A tryptophan on a loop, with a histidine on a nearby helix, marked this site on D-ribose pyranase from Halobacteria. The binder was a 94-residue helical minibinder. All structures and binding effects described here were computed, and none was measured.

Target sequence: MKRDPDSILNAELSHAVASVGHTDHLLVVDAGFPIPADAWRIDLALTRGIPEVSTVLEAIHEELIPERVVYAEDVPEMNPDFDSFLRELYDGSGAALDTVAHEEVLEYGKRAKAIVRTGEFLPWGNVVIQCGTDPKPWFDGEHVTMPEAYRERYEEMYGQSP

Starting binder: GRAALEAIARVYREAKERREEIFEGPYPDAESAFNYIRERLAPNPEAAEAFRRAYEEALAAGEIQSGRDVYLLLGNFYQQSYYEYEYDEYYNNQ

Here is the predicted structure of the unmutated complex.
């Protein structure tokens, strides 16, 4: 079934997005990223530069709610346009944006639920998406109390207190 | 190996802390920036030689004009060294 114009059309990526649970990690990585041999590798690389990391991230963001996004601490200095892109993409999402050392990004790859390979040779262009949940369907029920951990994210996502 | 990777990572972190002084000031040229890195890598000859080759290739390709270009080369060298190490761990340690 066709979704709206920005929805994921690739069957394997769509399957991965549907399969991730709360706190699972989904990585979107540049063409050179060392993917573990036993990982769920979703290889979208067609040719040099295609698809771009940004394009894949935008498509995933249409369907997956992040609670945390992790990328290399080098990005703000070494690739500031990508830093700006990430901050703008996830603005209003409720997700925490964190940076870690390059080697820690690689460690996330060892325990990821799935790793999406792009065709882009983007310096430091590897993004870890920790999958969240929309607190509204889970905690908006008449007899359900929202845990404090979700209150700030709810307010950012919906512009109001629960 | 692992020791070379750790040497590269250490030198890259030190270079980041002194970026403006060593790599981006009005005086430091590419050769001075390269020598700074080479001297810090010298205790690990494998790492020093690998960086020297990367520098010479970049210089021959016309990619090195300034100390800043050498700093960017070091960052890429660090990133790629980790990629190569992890790739070996995943596929060649079988």
């Amino acid at each position: 079934m066709k979704r709206d114009p920005d929805s994921i059309l690739n069957a394997e990526l769509s399957h991965a997005v549907a399969s991730v649970g709360h706190t699972d990690h989904l990585l979107v990585v540049d063409a050179g990223f060392p993917i573990p041999a036993d990982a769920w590798r979703i290889d979208l690389a067609l040719t040099r530069g295609i698809p771009e990391v940004s394009t894949v991230l935008e498509a995933i963001h249409e369907e997956l709610i992040p609670e945390r996004v992790v990328y290399a601490e080098d990005v703000p200095e070494m690739n500031p346009d990508f830093d700006s892109f990430l901050r703008e993409l996830y603005d209003g999402s409720g997700a925490a944006l964190d940076t870690v050392a390059h080697e820690e990004v690689l460690e996330y790859g060892k325990r990821a639920k799935a790793i999406v390979r792009t065709g882009e040779f983007l310096p430091w262009g590897n993004v870890v998406i920790q999958c969240g949940t929309d607190p509204k369907p889970w905690f908006d029920g008449e007899h359900v109390t929202m845990p404090e951990a979700y209150r700030e994210r709810y307010e950012e996502m919906y512009g109001q207190s629960p | 190996g692992r020791a070379a990777l750790e040497a590269i990572a250490r030198v890259y972190r030190e270079a980041k802390e002194r970026r403006e002084e060593i790599f981006e000031g009005p005086y430091p040229d590419a050769e001075s920036a390269f020598n700074y890195i080479r001297e810090r890598l010298a205790p690990n000859p494998e790492a020093a030689e690998a960086f020297r080759r990367a520098y010479e290739e970049a210089l021959a390709a016309g990619e090195i004009q300034s100390g800043r270009d050498v700093y960017l080369l070091l960052g890429n060298f660090y990133q790629q060294s980790y990629y190569e190490y992890e790739y070996d761990e995943y596929y060649n340690n079988q």

The binder's tyrosine-rich fourth helix ran from the target's Glu77 and Met78, past that tryptophan and histidine (Trp124 and His102), to the loop around Pro34. Its first helix faced the target's acidic Glu73, Asp74 and Glu77. Each mutant was made from, and compared with, the incumbent, meaning the best design so far.

## Mutant 1: L72F

With L72F, predicted binding came out stronger than for the starting design. In the binder's fourth helix, the old leucine and the new phenylalanine both rested against the target's Met78. Aromatic rings pair well with methionine's polarizable sulfur, which may explain the gain. This mutant became the incumbent.

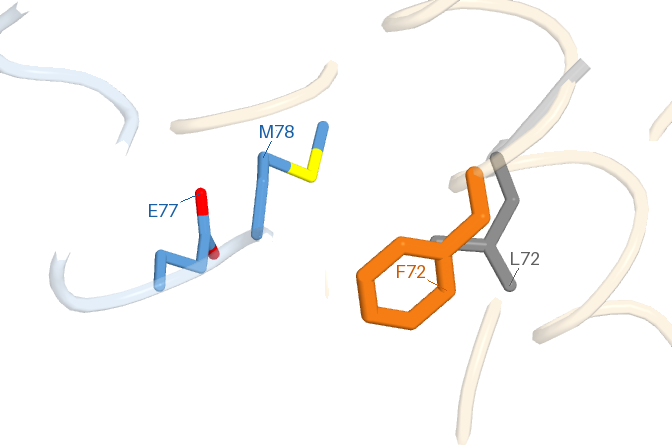
L72F near the target's Glu77 and Met78, with the old side chain gray, the new one orange and target residues blue. Only one of the repeated predictions is pictured each time, with dashes for its possible hydrogen bonds; some don't hold up in repeat predictions, and the text doesn't count them.

## Mutant 2: Y90W

In this binder, Y90W reduced predicted binding. Tyr90, near the end of the fourth helix, had lain against the target's Pro34, Ile35, Pro36 and Lys110. Tryptophan met Thr47 and Phe121 instead, while the binder's Tyr78 and Tyr82 lost touch with target His102 and Leu106, respectively. The larger ring probably did not fit the original spot, and Tyr90 stayed.

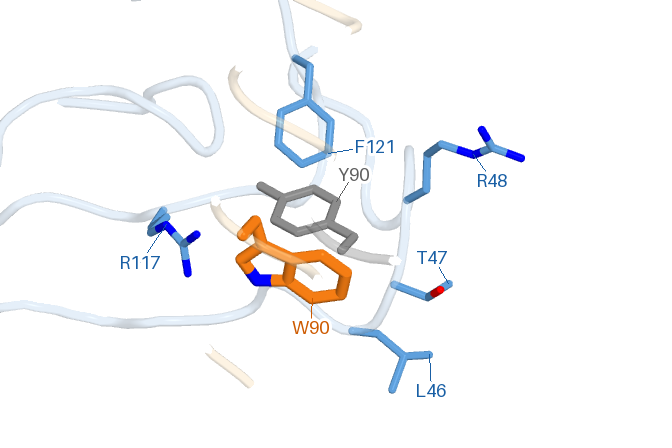
Y90W near the target's Thr47 and Phe121, with the old binder laid onto the new pose.

## Mutant 3: R13Y, Q79R, E86D

As a result of R13Y, Q79R and E86D, much predicted affinity was lost. The mutant could not be placed reliably and was discarded. Binder Arg13 had made no consistent contact, but Gln79 had packed and hydrogen-bonded against the target's His102 and Trp124, and Glu86 had formed a salt bridge with target Lys110. Crowding by the long Arg79 was a plausible but unisolated cause.

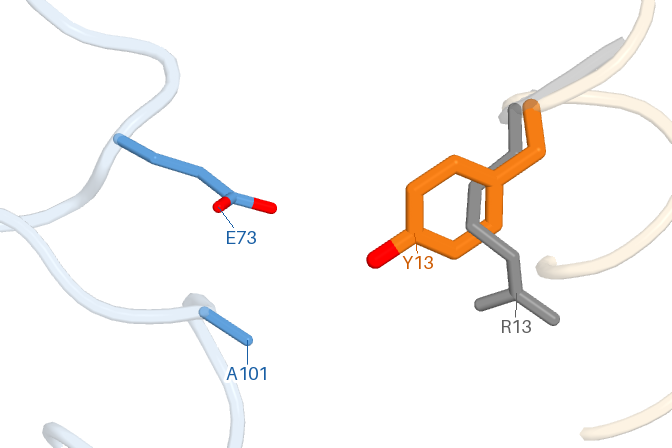
R13Y near the target's Glu73 and Ala101, with the mutant laid onto the earlier design's pose.

## Mutant 4: L5V, F72Y

With L5V and F72Y, modelled binding came out stronger than for the incumbent, and both were carried forward. Position 5, in the first helix, had no lasting target contact before or after. Tyr72 kept an aromatic ring against the target's Met78. The unchanged contacts neither explained the gain nor showed which substitution produced it.

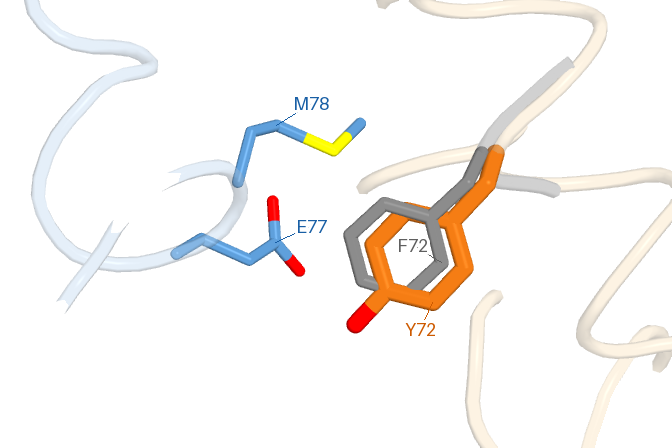
F72Y near the target's Glu77 and Met78.

## Mutant 5: K16Y, Y72M

In this binder, K16Y and Y72M sharply reduced predicted binding, and the incumbent stood. The pair removed the first-helix lysine's salt bridge to the target's Asp74 and the ring that lay on target Met78. Either loss could have mattered, but the model was too uncertain to show new contacts.

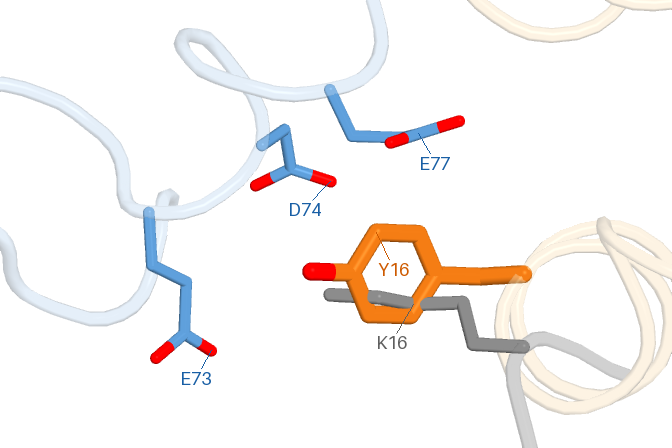
K16Y near the target's Glu73, Asp74 and Glu77.

## Mutant 6: R19K, E86D, Y91H

As a result of R19K, E86D and Y91H, predicted affinity fell, and none was kept. Lys19 preserved arginine's salt bridge to the target's Glu77. The shorter Asp86 still touched target Pro34 but no longer paired with Lys110. His91 gave up tyrosine's hydrogen bond to the target's Ile35 backbone and its packing on Ala37, and binder Tyr87 left Pro34. Together, these losses suggested a loosened end of the fourth helix.

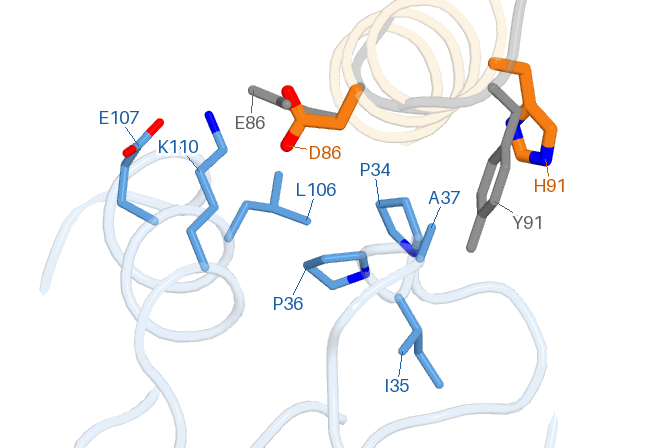
E86D and Y91H near the target's Pro34, Ile35, Ala37 and Lys110.

## Mutant 7: Y87Q

With Y87Q, computed binding came out about equal to the incumbent's, so Tyr87 was retained. Glutamine lay against the target's Pro34 as tyrosine had, suggesting that a ring was optional here. Binder Tyr91 lost its hydrogen bond to the target's Ile35 backbone with no evident net cost.

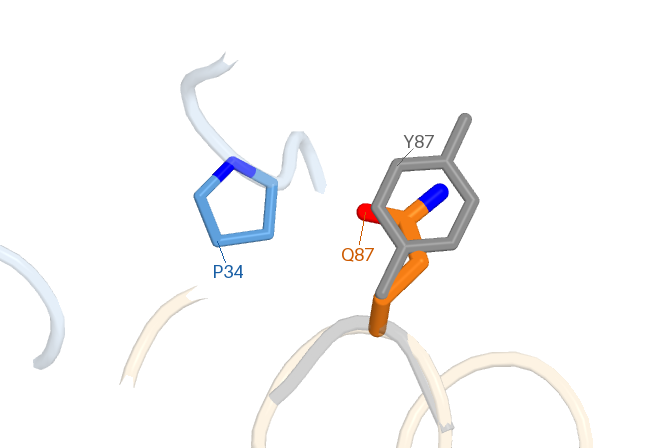
Y87Q near the target's Pro34.

## Mutant 8: Q79Y, Y82L

In this binder, Q79Y and Y82L greatly reduced predicted binding and were dropped. Tyr79 still met the target's His102 and Trp124, added Pro123 and hydrogen-bonded to Asp30, but the backbone hydrogen bond to His102 disappeared. Leu82 kept tyrosine's target partners, His102, Glu103 and Leu106. New contacts did not mean a better fit: perhaps position 79 had become too bulky, or position 82 too small.

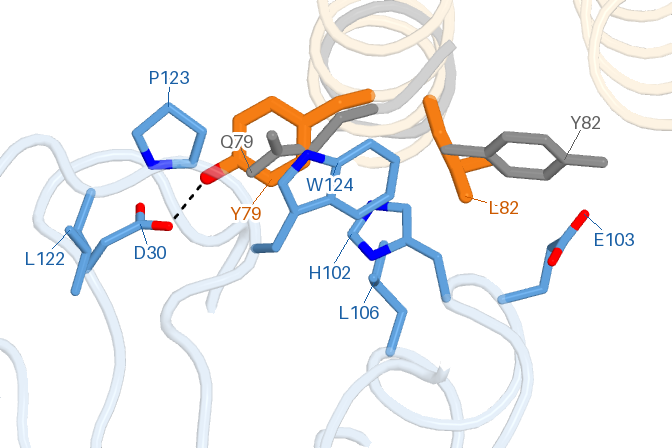
Q79Y and Y82L near the target's Asp30, His102, Leu106 and Trp124.

## Mutant 9: P45R, Y72F, E86V

As a result of P45R, Y72F and E86V, predicted affinity rose, and this mutant became the incumbent. Position 45, in the third helix, stayed clear of the target, and Phe72 still lay on target Met78. Glu86 had paired with the target's Lys110 but also sat close to the like-charged Glu107. Valine gave up both interactions, kept Pro34 and added Leu106. A small nonpolar group may have suited those greasy neighbours, though no substitution was tested alone.

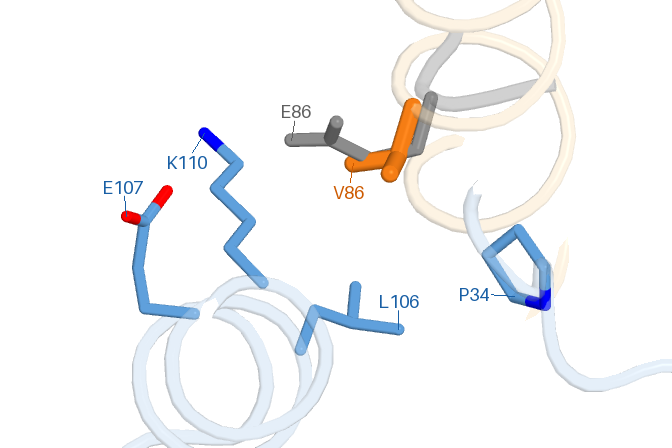
E86V near the target's Pro34, Leu106, Glu107 and Lys110.

## Mutant 10: K16G, Y71G, Q79N

With K16G, Y71G and Q79N, predicted binding came out far weaker than for the incumbent, which stayed. No dependable binding arrangement emerged. The glycines removed the binder's salt bridge to target Asp74 and a ring that had packed on Glu77 and Met78 and hydrogen-bonded to Glu77. Asparagine shortened the side chain facing His102 and Trp124. Glycine also destabilizes helices, so several causes were possible.

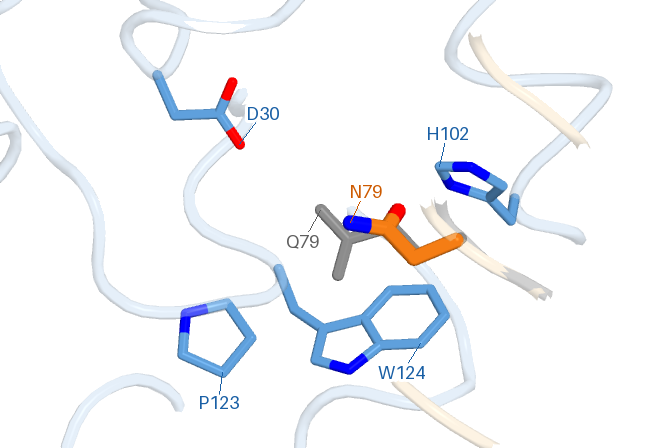
Q79N near the target's His102 and Trp124, with the mutant laid onto the earlier design's pose.

## Mutant 11: Y90D

In this binder, Y90D greatly reduced modelled binding and was rejected. Aspartate formed a salt bridge with the target's Lys110 but abandoned tyrosine's packing on Pro34, Ile35 and Pro36. Binder Tyr91 shifted from target Ala37 toward Pro34, and binder Gln79 lost its hydrogen bond to the Trp124 backbone. A charge pair apparently could not replace a ring fitted against prolines.

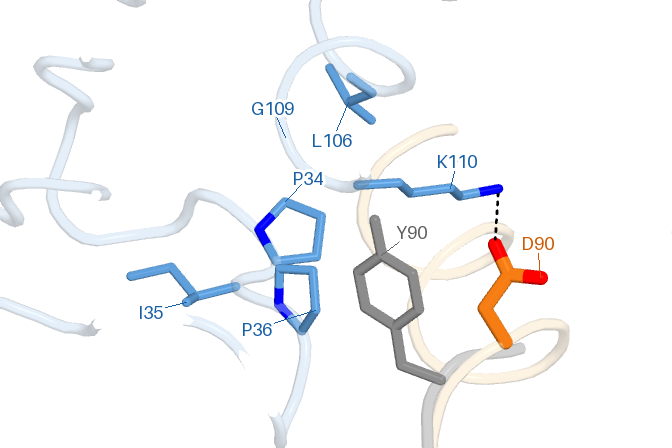
Y90D near the target's Pro34, Ile35, Pro36 and Lys110.

## Mutant 12: Y55F, L74F

As a result of Y55F and L74F, predicted affinity fell steeply, and neither was kept. These positions, in the binder's third and fourth helices, made no steady contact with the target before or after. The contacts offered no explanation, though the binder's own packing may have been disturbed.

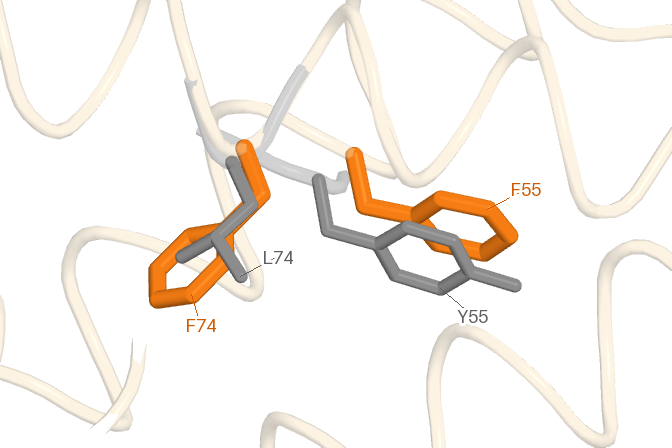
Y55F and L74F, with no target residue close enough to be drawn.

## Mutant 13: Y71R, Q79T, E89D

With Y71R, Q79T and E89D, expected binding came out far weaker than for the incumbent, and all were discarded. The substitutions replaced the ring on the target's Glu77 and Met78, put a short, branched side chain opposite His102 and Trp124, and shortened the acid that paired with Lys110. The mutant's placement was too doubtful to apportion blame.

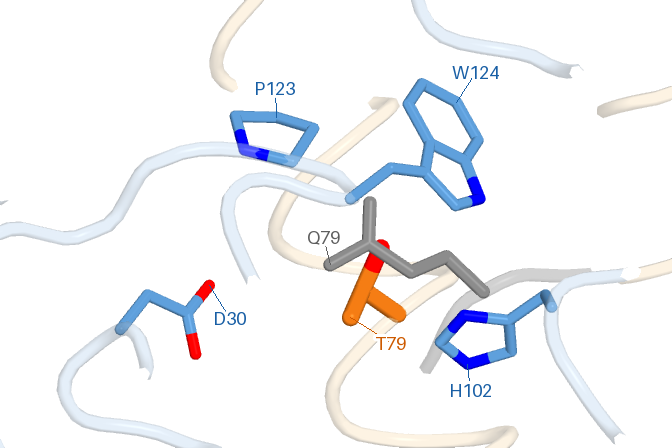
Q79T near the target's Asp30, His102, Pro123 and Trp124.

## Mutant 14: G75N

In this binder, G75N severely reduced predicted binding, leaving no reliable model of the complex. Gly75, in the fourth helix, had only grazed the target's Met78 and Trp124. Its value probably lay in having no side chain, which let the helix approach closely where asparagine would collide. Glycine stayed.

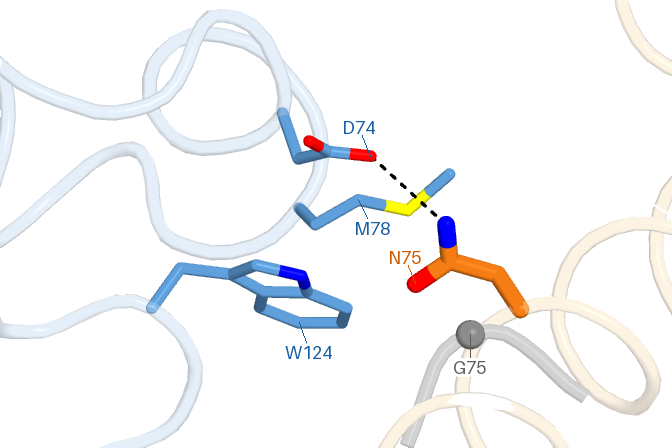
G75N near the target's Asp74, Met78 and Trp124.

## Mutant 15: Y78S

As a result of Y78S, a large amount of predicted affinity was lost. The binder's Tyr78 had packed against the target's His102 and Trp124 and hydrogen-bonded to Glu103, whereas serine held on to none of them. Serine has a hydroxyl too, but evidently lacked the ring's reach and surface. Tyrosine was retained.

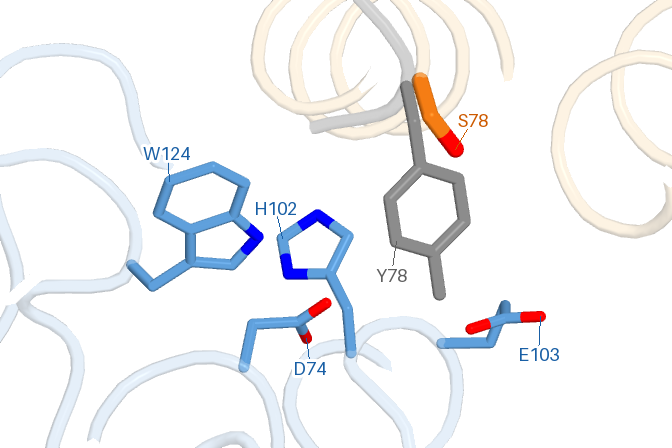
Y78S near the target's His102, Glu103 and Trp124.

## Mutant 16: A9F, F72M, Q79T

With A9F, F72M and Q79T, computed binding came out far weaker, and the incumbent remained. Position 9 stayed off the target, and Met72 still touched target Met78. Thr79 packed on the target's His102 and Trp124 but lost the hydrogen bonds to both, and binder Tyr71 left target Glu77. New contacts elsewhere, including binder Lys16 with target Glu73, apparently did not compensate, though the cause could not be isolated.

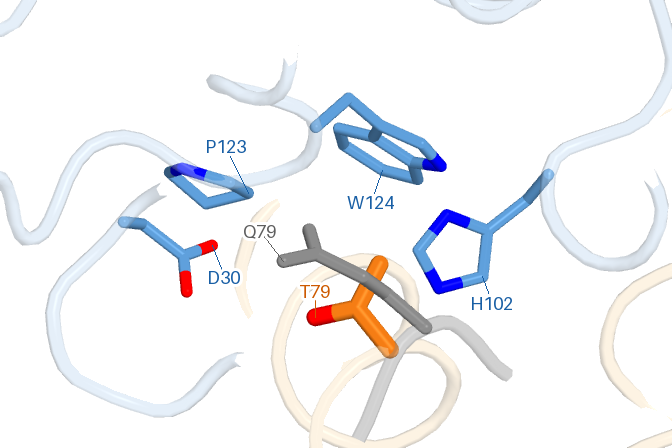
Q79T near the target's Asp30, His102, Pro123 and Trp124.

## Mutant 17: Y83F, V86I

In this binder, Y83F and V86I greatly reduced predicted binding and were not kept. Tyr83 had nestled among the target's Gly32, Phe33, Pro34, His102 and Leu106, hydrogen-bonding to Asp30 and Asn126. The binder now shifted: Phe83 lay against target Asp30, Phe121, Leu122 and Pro123, while Ile86 met Gly32 in place of Pro34 and Leu106. The missing hydroxyl may have been an anchor, although isoleucine's extra bulk could also have contributed.

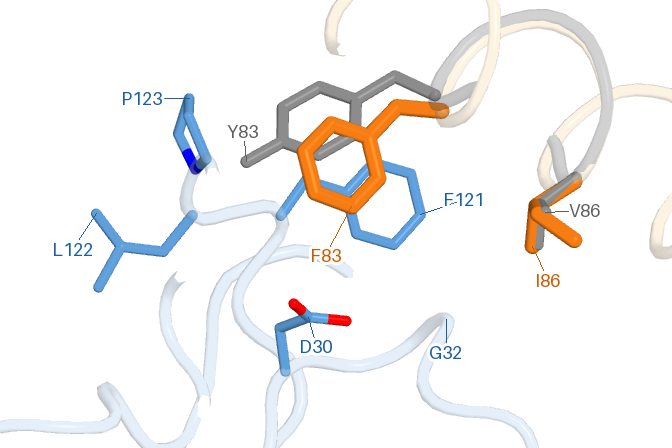
Y83F and V86I near the target's Asp30, Gly32, Phe121 and Pro123, with the old binder laid onto the new pose.

## Mutant 18: E31Q

As a result of E31Q, predicted affinity was neither appreciably gained nor lost. This second-helix position had no persistent target contact in either form, so its charge seemed to matter little. The incumbent was kept.

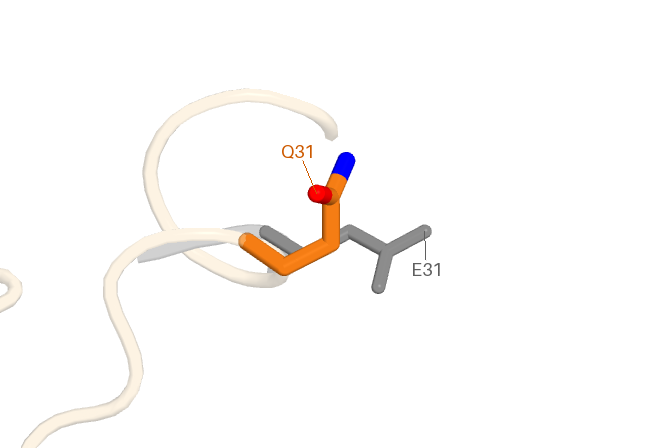
E31Q, with no target residue close enough to be drawn.

## The final design and its target

The best design overall was mutant 9, which differed from the start by L5V, P45R, L72F and E86V. Its interface was modelled with confidence, and its predicted binding was far stronger than the starting design's.

Final binder: GRAAVEAIARVYREAKERREEIFEGPYPDAESAFNYIRERLAPNREAAEAFRRAYEEALAAGEIQSGRDVYFLLGNFYQQSYYEYVYDEYYNNQ

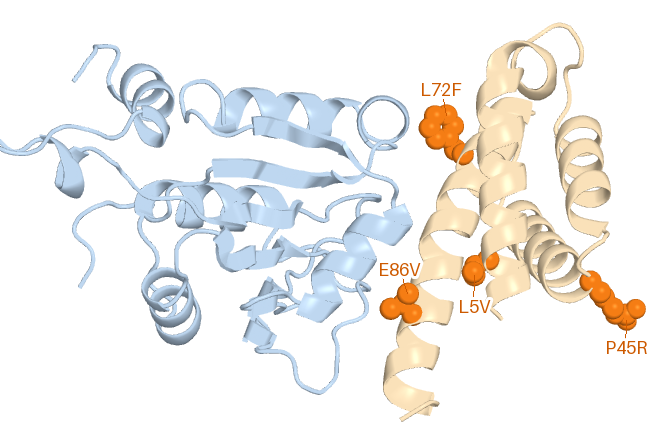
The whole final complex, with the target pale blue, the binder pale orange and the side chains that differed from the start as orange spheres.

The predictions favored a closely fitted, aromatic fourth helix. The clearest evidence, from single substitutions, supported binder Tyr78 against target His102, Trp124 and Glu103, Tyr90 on the Pro34 loop, a ring at position 72 on Met78, and glycine at position 75. Binder position 87 tolerated glutamine.

Combined substitutions gave less certain support to the binder's Gln79, with its hydrogen bonds, Tyr83, with its hydroxyl toward target Asp30 and Asn126, and a small nonpolar residue at position 86. They were also consistent with keeping tyrosines at binder positions 71, 82 and 91, and Lys16 facing the target's acidic patch.

The predictions argued against adding bulk at binder position 75, shrinking Tyr78, or trading Tyr90 for a larger ring or an acid. Every mutant that replaced Gln79 fared far worse, and even positions away from the interface called for caution. Above all, the models favored side chains sized to the target's surface, with hydrogen-bonding groups where polar partners lay within reach.